Q: The target is the bacterial large ribosomal subunit protein uL29, and the binder is a nanobody. Residues are numbered sequentially along each chain shown.
Target sequence: MADLNNYVSGGGKTVKTHEIRDRVCKADDAELKSILDDCARELLNLRTQAMLQQVPNPMRIRHVRKLIARVQTEQTARRHKAEMQITAA
Starting nanobody sequence: QVQLQESGGGLVQAGGSLRLSCAASERTSSIKIMGWFRQGPGKEREFAAAIYLALEITYYADSVKGRFTISRDNDKNTVYLQMNSLKPDDTAVYYCAAGRIGTLFSPVKESDMDYWGQGTQVTVSS

Modelled complex:
């Protein structure tokens, strides 16, 4: 049961993978897009660090990729649901 | 333009607790991260805690980890910093800050913040 945020733990409850999934499910479409934009920016930053011979923490890249996948899964589910509603009309 | 208003600072004995609040003048989806930086006497301002609002992912400096808890109020544009087991070294001016660019899973830096409060003094005695 791995936390998505290895930099932040302590002082209270940690945010677990299940909680991240729940928050993604509750976010509106604009928030999902905003999260993806943040993820893309973070990946670009990490890749740029690698080009400059700074070795980024590989856990960061993995965490960002997992978050992207969760958000994209949710977006696809919403689009599929909307398409089903149009077909039923 | 976002304005940040801190409250909750004051004088407290070592081992005590304080809760800081930071209210933003408006809730906007453009603010992605909020947090707290602090500046002790004769020191540079340093990161204390932050929260990525959309997912409530929290970040803490090692010096406060385990003692401070950052949280948000979904019904208000407010972020809280609960400070427990306070030490004299925690004495500082605490600044609320907010950023339009979210840092995910990376250290939170002062340069990531676009808006700053005026600061509230926290003094921890003996």
């Amino acid at each position: 049961m791995a936390d998505l945020n290895n930099y932040v733990s302590g002082g209270g409850k940690t945010v677990k993978t299940h909680e991240i999934r729940d928050r993604v499910c509750k976010a509106d479409d604009a928030e999902l897009k905003s999260i993806l934009d943040d993820c893309a920016r973070e990946l670009l930053n990490l890749r740029t660090q690698a080009m400059l011979q700074q070795v980024p923490n590989p856990m960061r890249i993995r965490h960002v990729r997992k978050l992207i996948a969760r958000v994209q899964t949710e977006q696809t589910a919403r689009r599929h649901k909307a398409e089903m509603q149009i077909t039923a009309a | 333009q976002v304005q940040l208003q801190e409250s909750g600072g004051g004088l407290v004995q070592a081992g005590g607790s304080l809760r800081l609040s930071c209210a933003a003048s408006e809730r906007t989806s453009s603010i992605k991260i909020m947090g707290w930086f602090r500046q002790g006497p004769g020191k540079e301002r340093e990161f204390a805690a932050a929260i990525y609002l959309a997912l409530e992912i929290t970040y803490y400096a090692d010096s406060v980890k385990g003692r401070f808890t950052i949280s948000r109020d979904n019904d208000k544009n407010t972020v809280y910093l609960q400070m427990n087991s306070l030490k004299p070294d925690d004495t500082a001016v605490y600044y609320c800050a907010a950023g339009r660019i979210g840092t995910l899973f990376s250290p939170v830096k002062e340069s990531d913040m676009d808006y700053w409060g005026q600061g509230t003094q926290v003094t921890v005695s003996s």
Nothing here has been made or tested in a laboratory: structures and binding effects alike are computed predictions. The first variant concerns Tyr52, in CDR2, which hydrogen-bonds to the target's Asp38 and lies against it. How would you describe the impact of Tyr52Trp on binding?

A: Negative, most likely, and the predicted loss is large. The model no longer settles on a reliable placement for the nanobody, so there are no new contacts to read. Tryptophan is bulkier than tyrosine and lacks its hydroxyl group; either difference could disturb the pairing with Asp38. The starting design remains the running best.

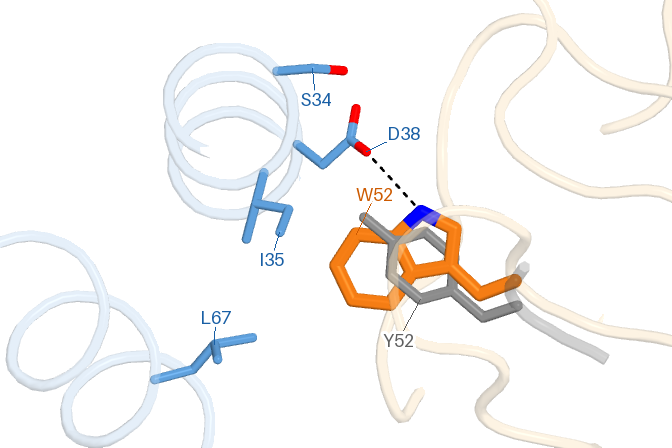
Close-up of Tyr52Trp, with the old side chain in gray, the new one in orange and the target's Ser34, Ile35, Asp38 and Leu67 in blue. In every panel, a dashed line is a polar contact in that particular model; only those that persist from model to model count as bonds in the text.

Q: Next is Phe105, in CDR3. It sits among the target's Tyr7, His63, Val64 and Leu67, while its backbone hydrogen-bonds to Arg60. Would Phe105Trp be a step backward for this binder?

A: No, more like standing still, by the prediction. Trp105 keeps His63, Val64 and Leu67, exchanges Tyr7 for Val8 and Arg60, and adds a backbone hydrogen bond to Glu42 beside the one to Arg60. Ser106 gains a backbone hydrogen bond to Glu42 too. The contacts don't explain why these additions bring no expected gain. The replacement is not carried forward.

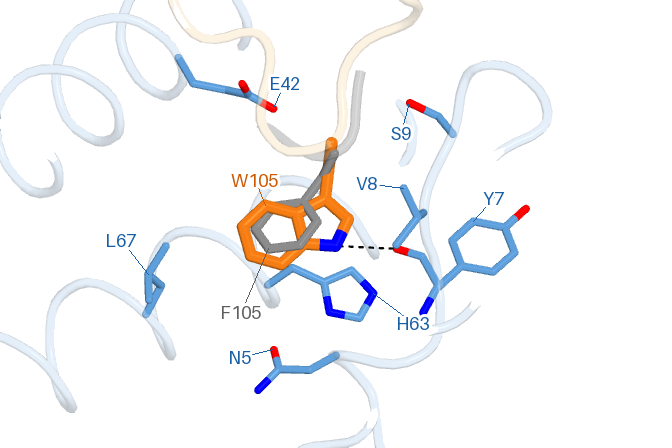
Close-up of Phe105Trp, with target residues Asn5, Tyr7, Val8, Ser9, Glu42, His63 and Leu67.

Q: Elsewhere in CDR3, Ile101 rests against the target's Arg41 and touches little else. What's the effect of Ile101Thr on binding to the target?

A: Neutral, as far as the prediction can tell. The nanobody shifts somewhat, yet Thr101 still meets Arg41, and Phe105 now reaches Arg60. A greasy side chain has no special partner in a charged arginine, which may be why a smaller, more polar one serves about equally well. The starting design stays in place.

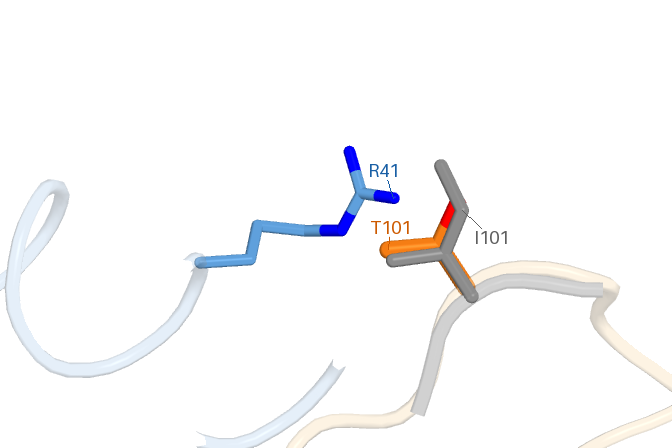
Close-up of Ile101Thr beside the target's Arg41.

Q: Ile57, in CDR2, comes only marginally close to the target's Val15. If Ile57Leu were adopted, would it be worth keeping for binding purposes?

A: Not especially; predicted binding barely changes. Leu57 finds a fuller contact with the target's Ile20, and Phe105 again touches Arg60. Isoleucine and leucine are equally greasy and alike in size, so a small effect is plausible. The replacement is left out.

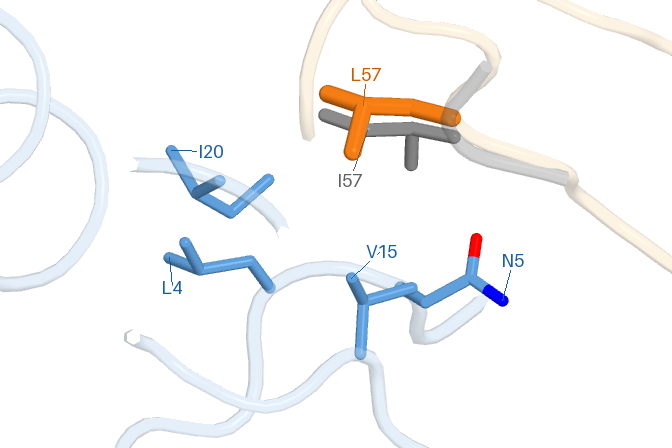
Close-up of Ile57Leu, with target residues Leu4, Asn5, Val15 and Ile20.

Q: Leu55, also in CDR2, nestles against the target's Arg23, Ile35 and Leu67, and its backbone hydrogen-bonds to Arg23. If we swap in the Leu55Arg variant, does the binder hold onto the target any differently?

A: Yes, it is predicted to lose hold, and by a wide margin. No dependable placement emerges, so the fate of each contact is unknown. The likely problem is charge: arginine brings a positive group to a spot lined by two greasy residues and an arginine that is already positive. Leu55 stays.

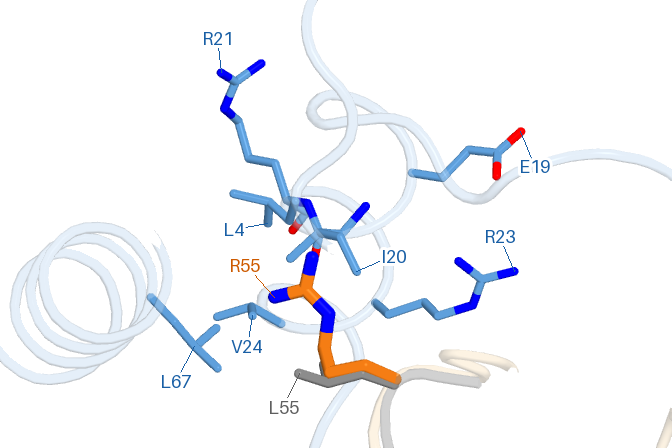
Close-up of Leu55Arg, the variant laid onto the earlier design's pose, with target residues Leu4, Glu19, Ile20, Arg21, Arg23, Val24 and Leu67.

Q: Gly102, in CDR3, has no side chain to offer and only grazes the target's Asp38. Will the target be bound less tightly after Gly102Tyr?

A: Yes, less tightly, according to the prediction. Tyr102 makes only slight contact with Asp38 and Arg41. Meanwhile the pose moves, and nearby Leu104 loses its contacts with Asp38, Cys39 and Leu67. The added bulk probably displaces the loop without earning enough in return. The running best is still the starting design.

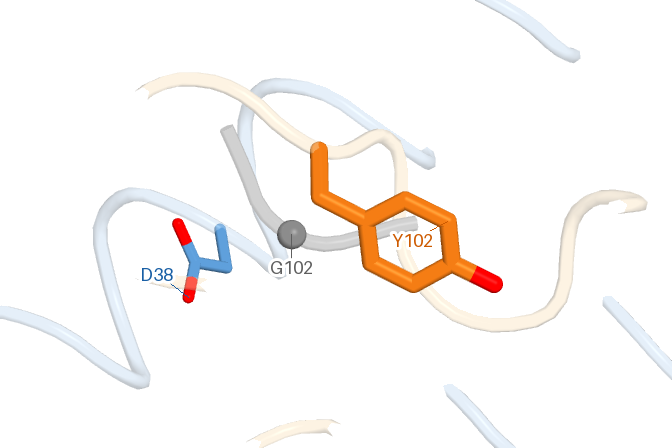
Close-up of Gly102Tyr near the target's Asp38.

Q: The same glycine can be given a greasy side chain instead of an aromatic one. How would you describe the impact of Gly102Leu on binding?

A: Negative, most likely. Leu102 does gain contacts: it lies against Glu42, and its backbone hydrogen-bonds to Arg60, which Ser106 also touches. But the pose shifts again, Ile101 leaves Arg41, and CDR2's Glu56 loses its salt bridge with the target's Arg23. Giving up that pairing of opposite charges may outweigh the local gains. Gly102 is retained.

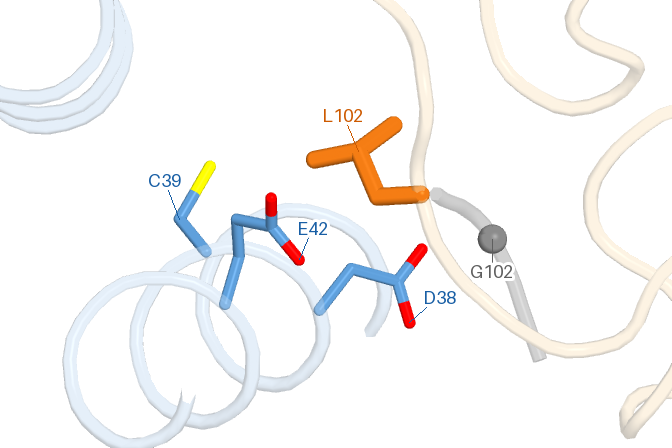
Close-up of Gly102Leu, with target residues Asp38, Cys39 and Glu42.

Q: Back to Leu55, with its contacts to Arg23, Ile35 and Leu67 and its backbone hydrogen bond to Arg23. Would Leu55His be a step backward for this binder?

A: Yes, predicted binding worsens, and severely. As with arginine here, the model finds no trustworthy placement. Histidine is more polar than leucine, a probable handicap beside Ile35 and Leu67. Leucine keeps its place.

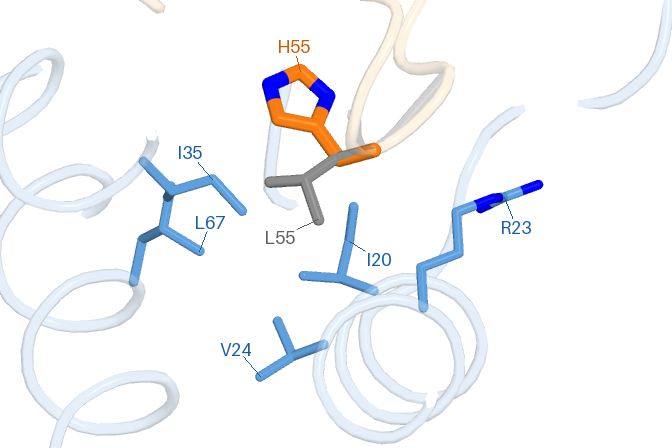
Close-up of Leu55His, the variant laid onto the earlier design's pose, with target residues Ile20, Arg23, Val24, Ile35 and Leu67.

Q: Phe105 can also be cut back almost to nothing, putting at stake its contacts with Tyr7, His63, Val64 and Leu67. What's the effect of Phe105Ala on binding to the target?

A: Neutral, at least in the prediction. Ala105 only brushes Tyr7, Glu42 and Arg60, the pose shifts, and Lys32 no longer lies against Asp38. So many lost contacts would suggest a decline, and those that remain don't explain its absence. The replacement is not adopted.

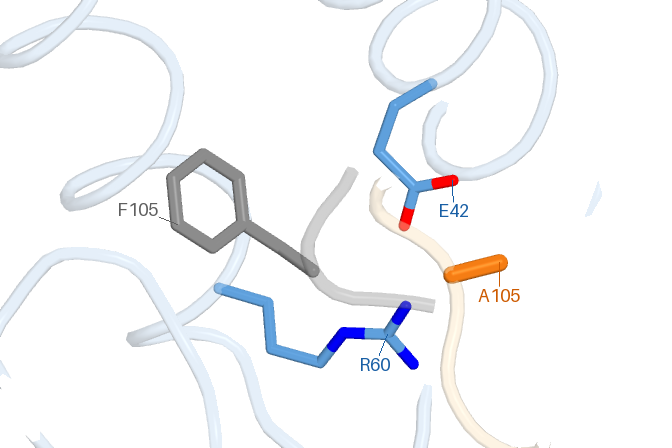
Close-up of Phe105Ala, the old binder laid onto the new pose, with target residues Glu42 and Arg60.

Q: Next door, Ser106 hydrogen-bonds to the target's Glu42. If Ser106Lys were adopted, would it be worth keeping for binding purposes?

A: Not especially; binding is expected to stay about level. Lys106 has no lasting contact with the target. Elsewhere, Lys32 moves from lying against Asp38 to Ser34, Ala54 touches Glu31, Ile101 leaves Arg41 and Leu104 leaves Cys39. The nanobody's Arg72 also forms a salt bridge with Glu31, which may offset what is lost. Ser106 remains.

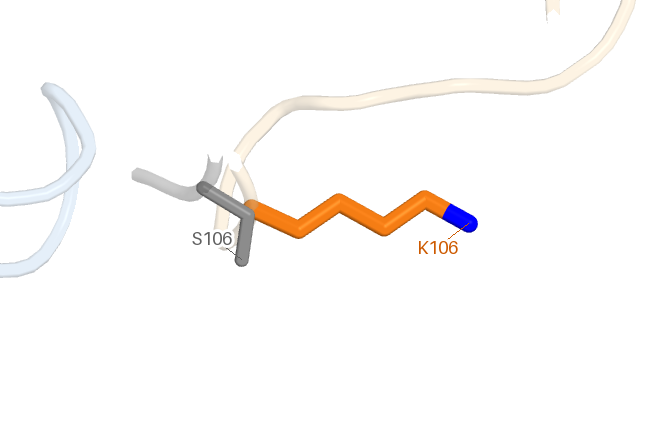
Close-up of Ser106Lys, the old binder laid onto the new pose, with no target residue close enough to be drawn.

Q: Leu55 also has a greasy alternative, methionine, which could face the same Arg23, Ile35 and Leu67. If we swap in the Leu55Met variant, does the binder hold onto the target any differently?

A: Yes, it is predicted to lose hold, though less drastically than with arginine or histidine. Met55 touches Ile20, Arg23, Val24 and Ile35, but not Leu67, and the backbone hydrogen bond to Arg23 is gone. The pose shifts, and Leu104 also parts from Leu67. Methionine is nonpolar too, so side-chain shape probably matters here as well as polarity. The starting design still leads.

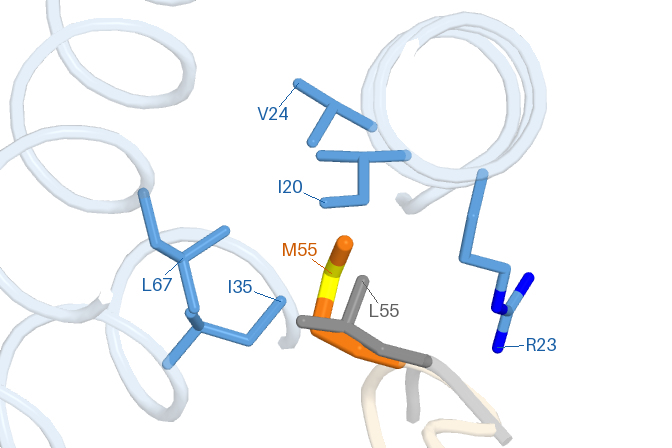
Close-up of Leu55Met, with target residues Ile20, Arg23, Val24, Ile35 and Leu67.

Q: Tyr59, near the end of CDR2, has no steady contact with the target. Will the target be bound less tightly after Tyr59Thr?

A: No, more tightly, by the prediction. Thr59 itself only skims Ser9 and Gly10. The larger changes are in CDR3, where the backbones of Leu104 and Phe105 each gain a hydrogen bond to Glu42, while Ile101 leaves Arg41 and Leu104 leaves Leu67. A smaller side chain at 59 may let the nanobody settle better, though that is only an inference. Tyr59Thr is carried forward and defines the new running best.

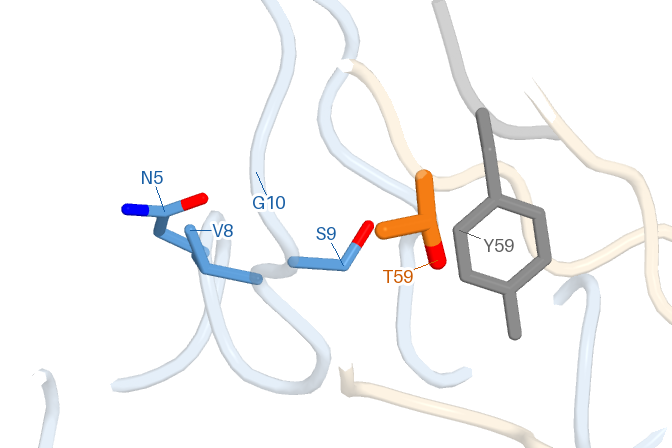
Close-up of Tyr59Thr, with target residues Asn5, Val8, Ser9 and Gly10.

Q: With Thr59 in place, consider Lys32 in CDR1. It hydrogen-bonds to the target's Ser34, and it lies against Asp38 and forms a salt bridge with it. How would you describe the impact of Lys32Gln on binding?

A: Negative, most likely, with a large predicted drop. No reliable placement survives. Glutamine is polar but uncharged, so it cannot form a salt bridge with Asp38, and that is the likeliest reason. Lys32 stays, and the running best is unchanged.

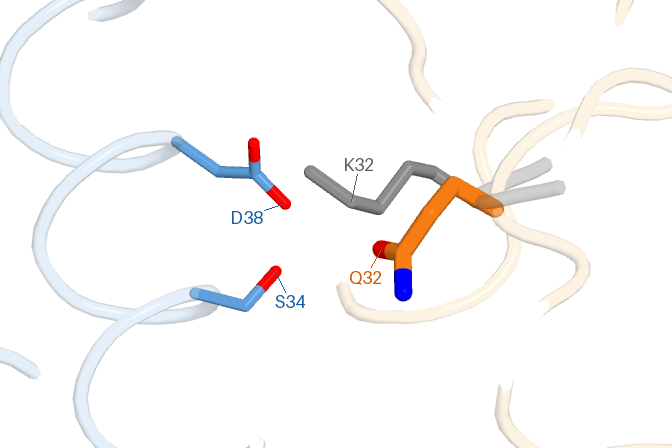
Close-up of Lys32Gln, with target residues Ser34 and Asp38.

Q: Thr103, in CDR3, makes only fleeting contact with the target's Glu42. Would Thr103Phe be a step backward for this binder?

A: No, a step forward, in the prediction. Yet Phe103 also makes only fleeting contact with Glu42. The pose shifts, Lys32 no longer lies against Asp38, and Leu55 loses its backbone hydrogen bond to Arg23. The listed contacts don't explain the improvement. Thr103Phe joins Tyr59Thr in the running best.

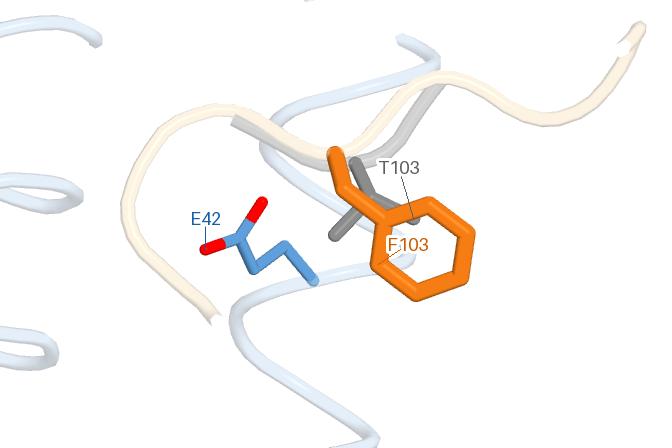
Close-up of Thr103Phe near the target's Glu42.

Q: Ala54, in CDR2, touches the target's Ile35 with its small side chain. What's the effect of Ala54Leu on binding to the target?

A: Positive, the prediction says. Leu54 keeps Ile35 and extends to Glu31, and Lys32 again lies against Asp38. The likely benefit is a larger greasy surface beside Ile35. Ala54Leu is carried forward along with the two earlier replacements.

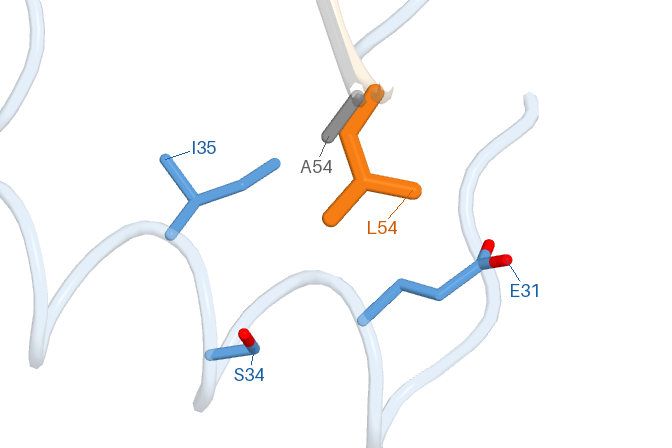
Close-up of Ala54Leu, with target residues Glu31, Ser34 and Ile35.

Q: In this running best, Leu55 still touches Arg23, Ile35 and Leu67, now without its backbone hydrogen bond. If Leu55Ile were adopted, would it be worth keeping for binding purposes?

A: No, predicted binding declines with it. Ile55 touches the same three target residues, but Lys32 stops lying against Asp38. Isoleucine matches leucine in size and greasiness and differs in where it branches, so shape is again the probable issue. Leu55 is kept.

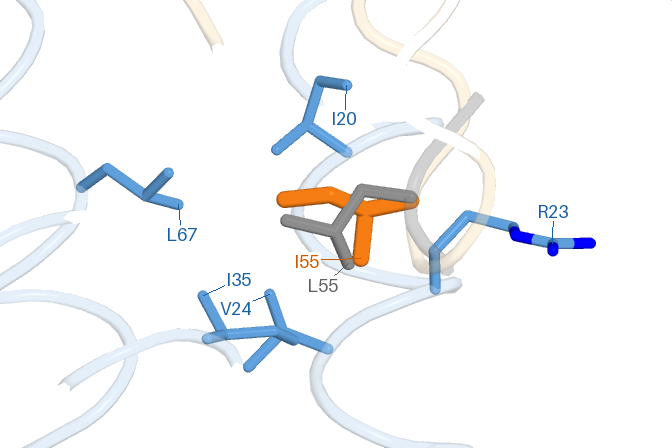
Close-up of Leu55Ile, with target residues Ile20, Arg23, Val24, Ile35 and Leu67.

Q: Which design stands as the overall best?

A: The one carrying Tyr59Thr, Thr103Phe and Ala54Leu, which is predicted to bind far better than the starting nanobody.
Final nanobody sequence: QVQLQESGGGLVQAGGSLRLSCAASERTSSIKIMGWFRQGPGKEREFAAAIYLLLEITTYADSVKGRFTISRDNDKNTVYLQMNSLKPDDTAVYYCAAGRIGFLFSPVKESDMDYWGQGTQVTVSS

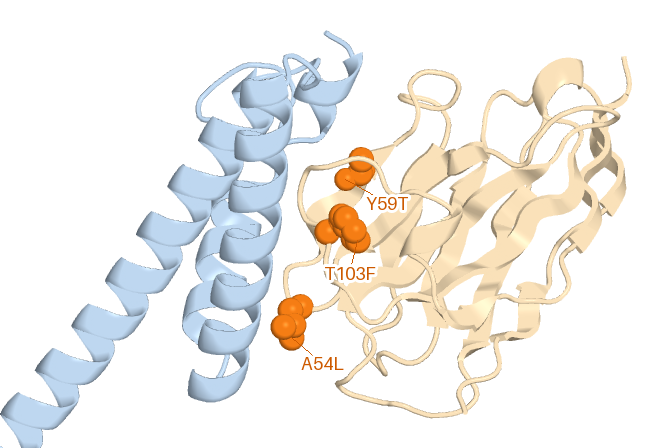
The whole final complex, with the target in pale blue, the binder in pale orange and the side chains that differ from the start as orange spheres.

Q: What, then, does this target want from a binder?

A: The predictions favor matching charge where uL29 is charged and close-fitting greasy side chains where it is not. At position 32 they favor a positive lysine for Asp38 and Ser34; losing the charge is costly. At 52 they favor tyrosine facing Asp38, though tryptophan is the only alternative tried.

Position 55 is the most exacting. Leucine suits the ground between Arg23, Ile35 and Leu67, and all four alternatives fall short: arginine and histidine badly, methionine and isoleucine less so. Beside it, leucine at 54 is favored over alanine, adding greasy surface near Ile35. Glu56 pairs with Arg23 in the final model, and although no replacement tests it directly, its charge looks worth keeping.

In CDR3, glycine is favored at 102, since both larger side chains tried there disturb the pose and weaken predicted binding. The backbones of Leu104, Phe105 and Ser106 all hydrogen-bond to Glu42 in the final model, so the loop's path seems to matter as well as its side chains. Phenylalanine at 103 and threonine at 59 are favored too, for reasons their own contacts leave unclear.

Positions 57, 101, 105 and 106 look tolerant, but their replacements were judged only in the starting design. What to avoid is clearer: positive or polar side chains at 55, an uncharged one at 32, and bulk at 102.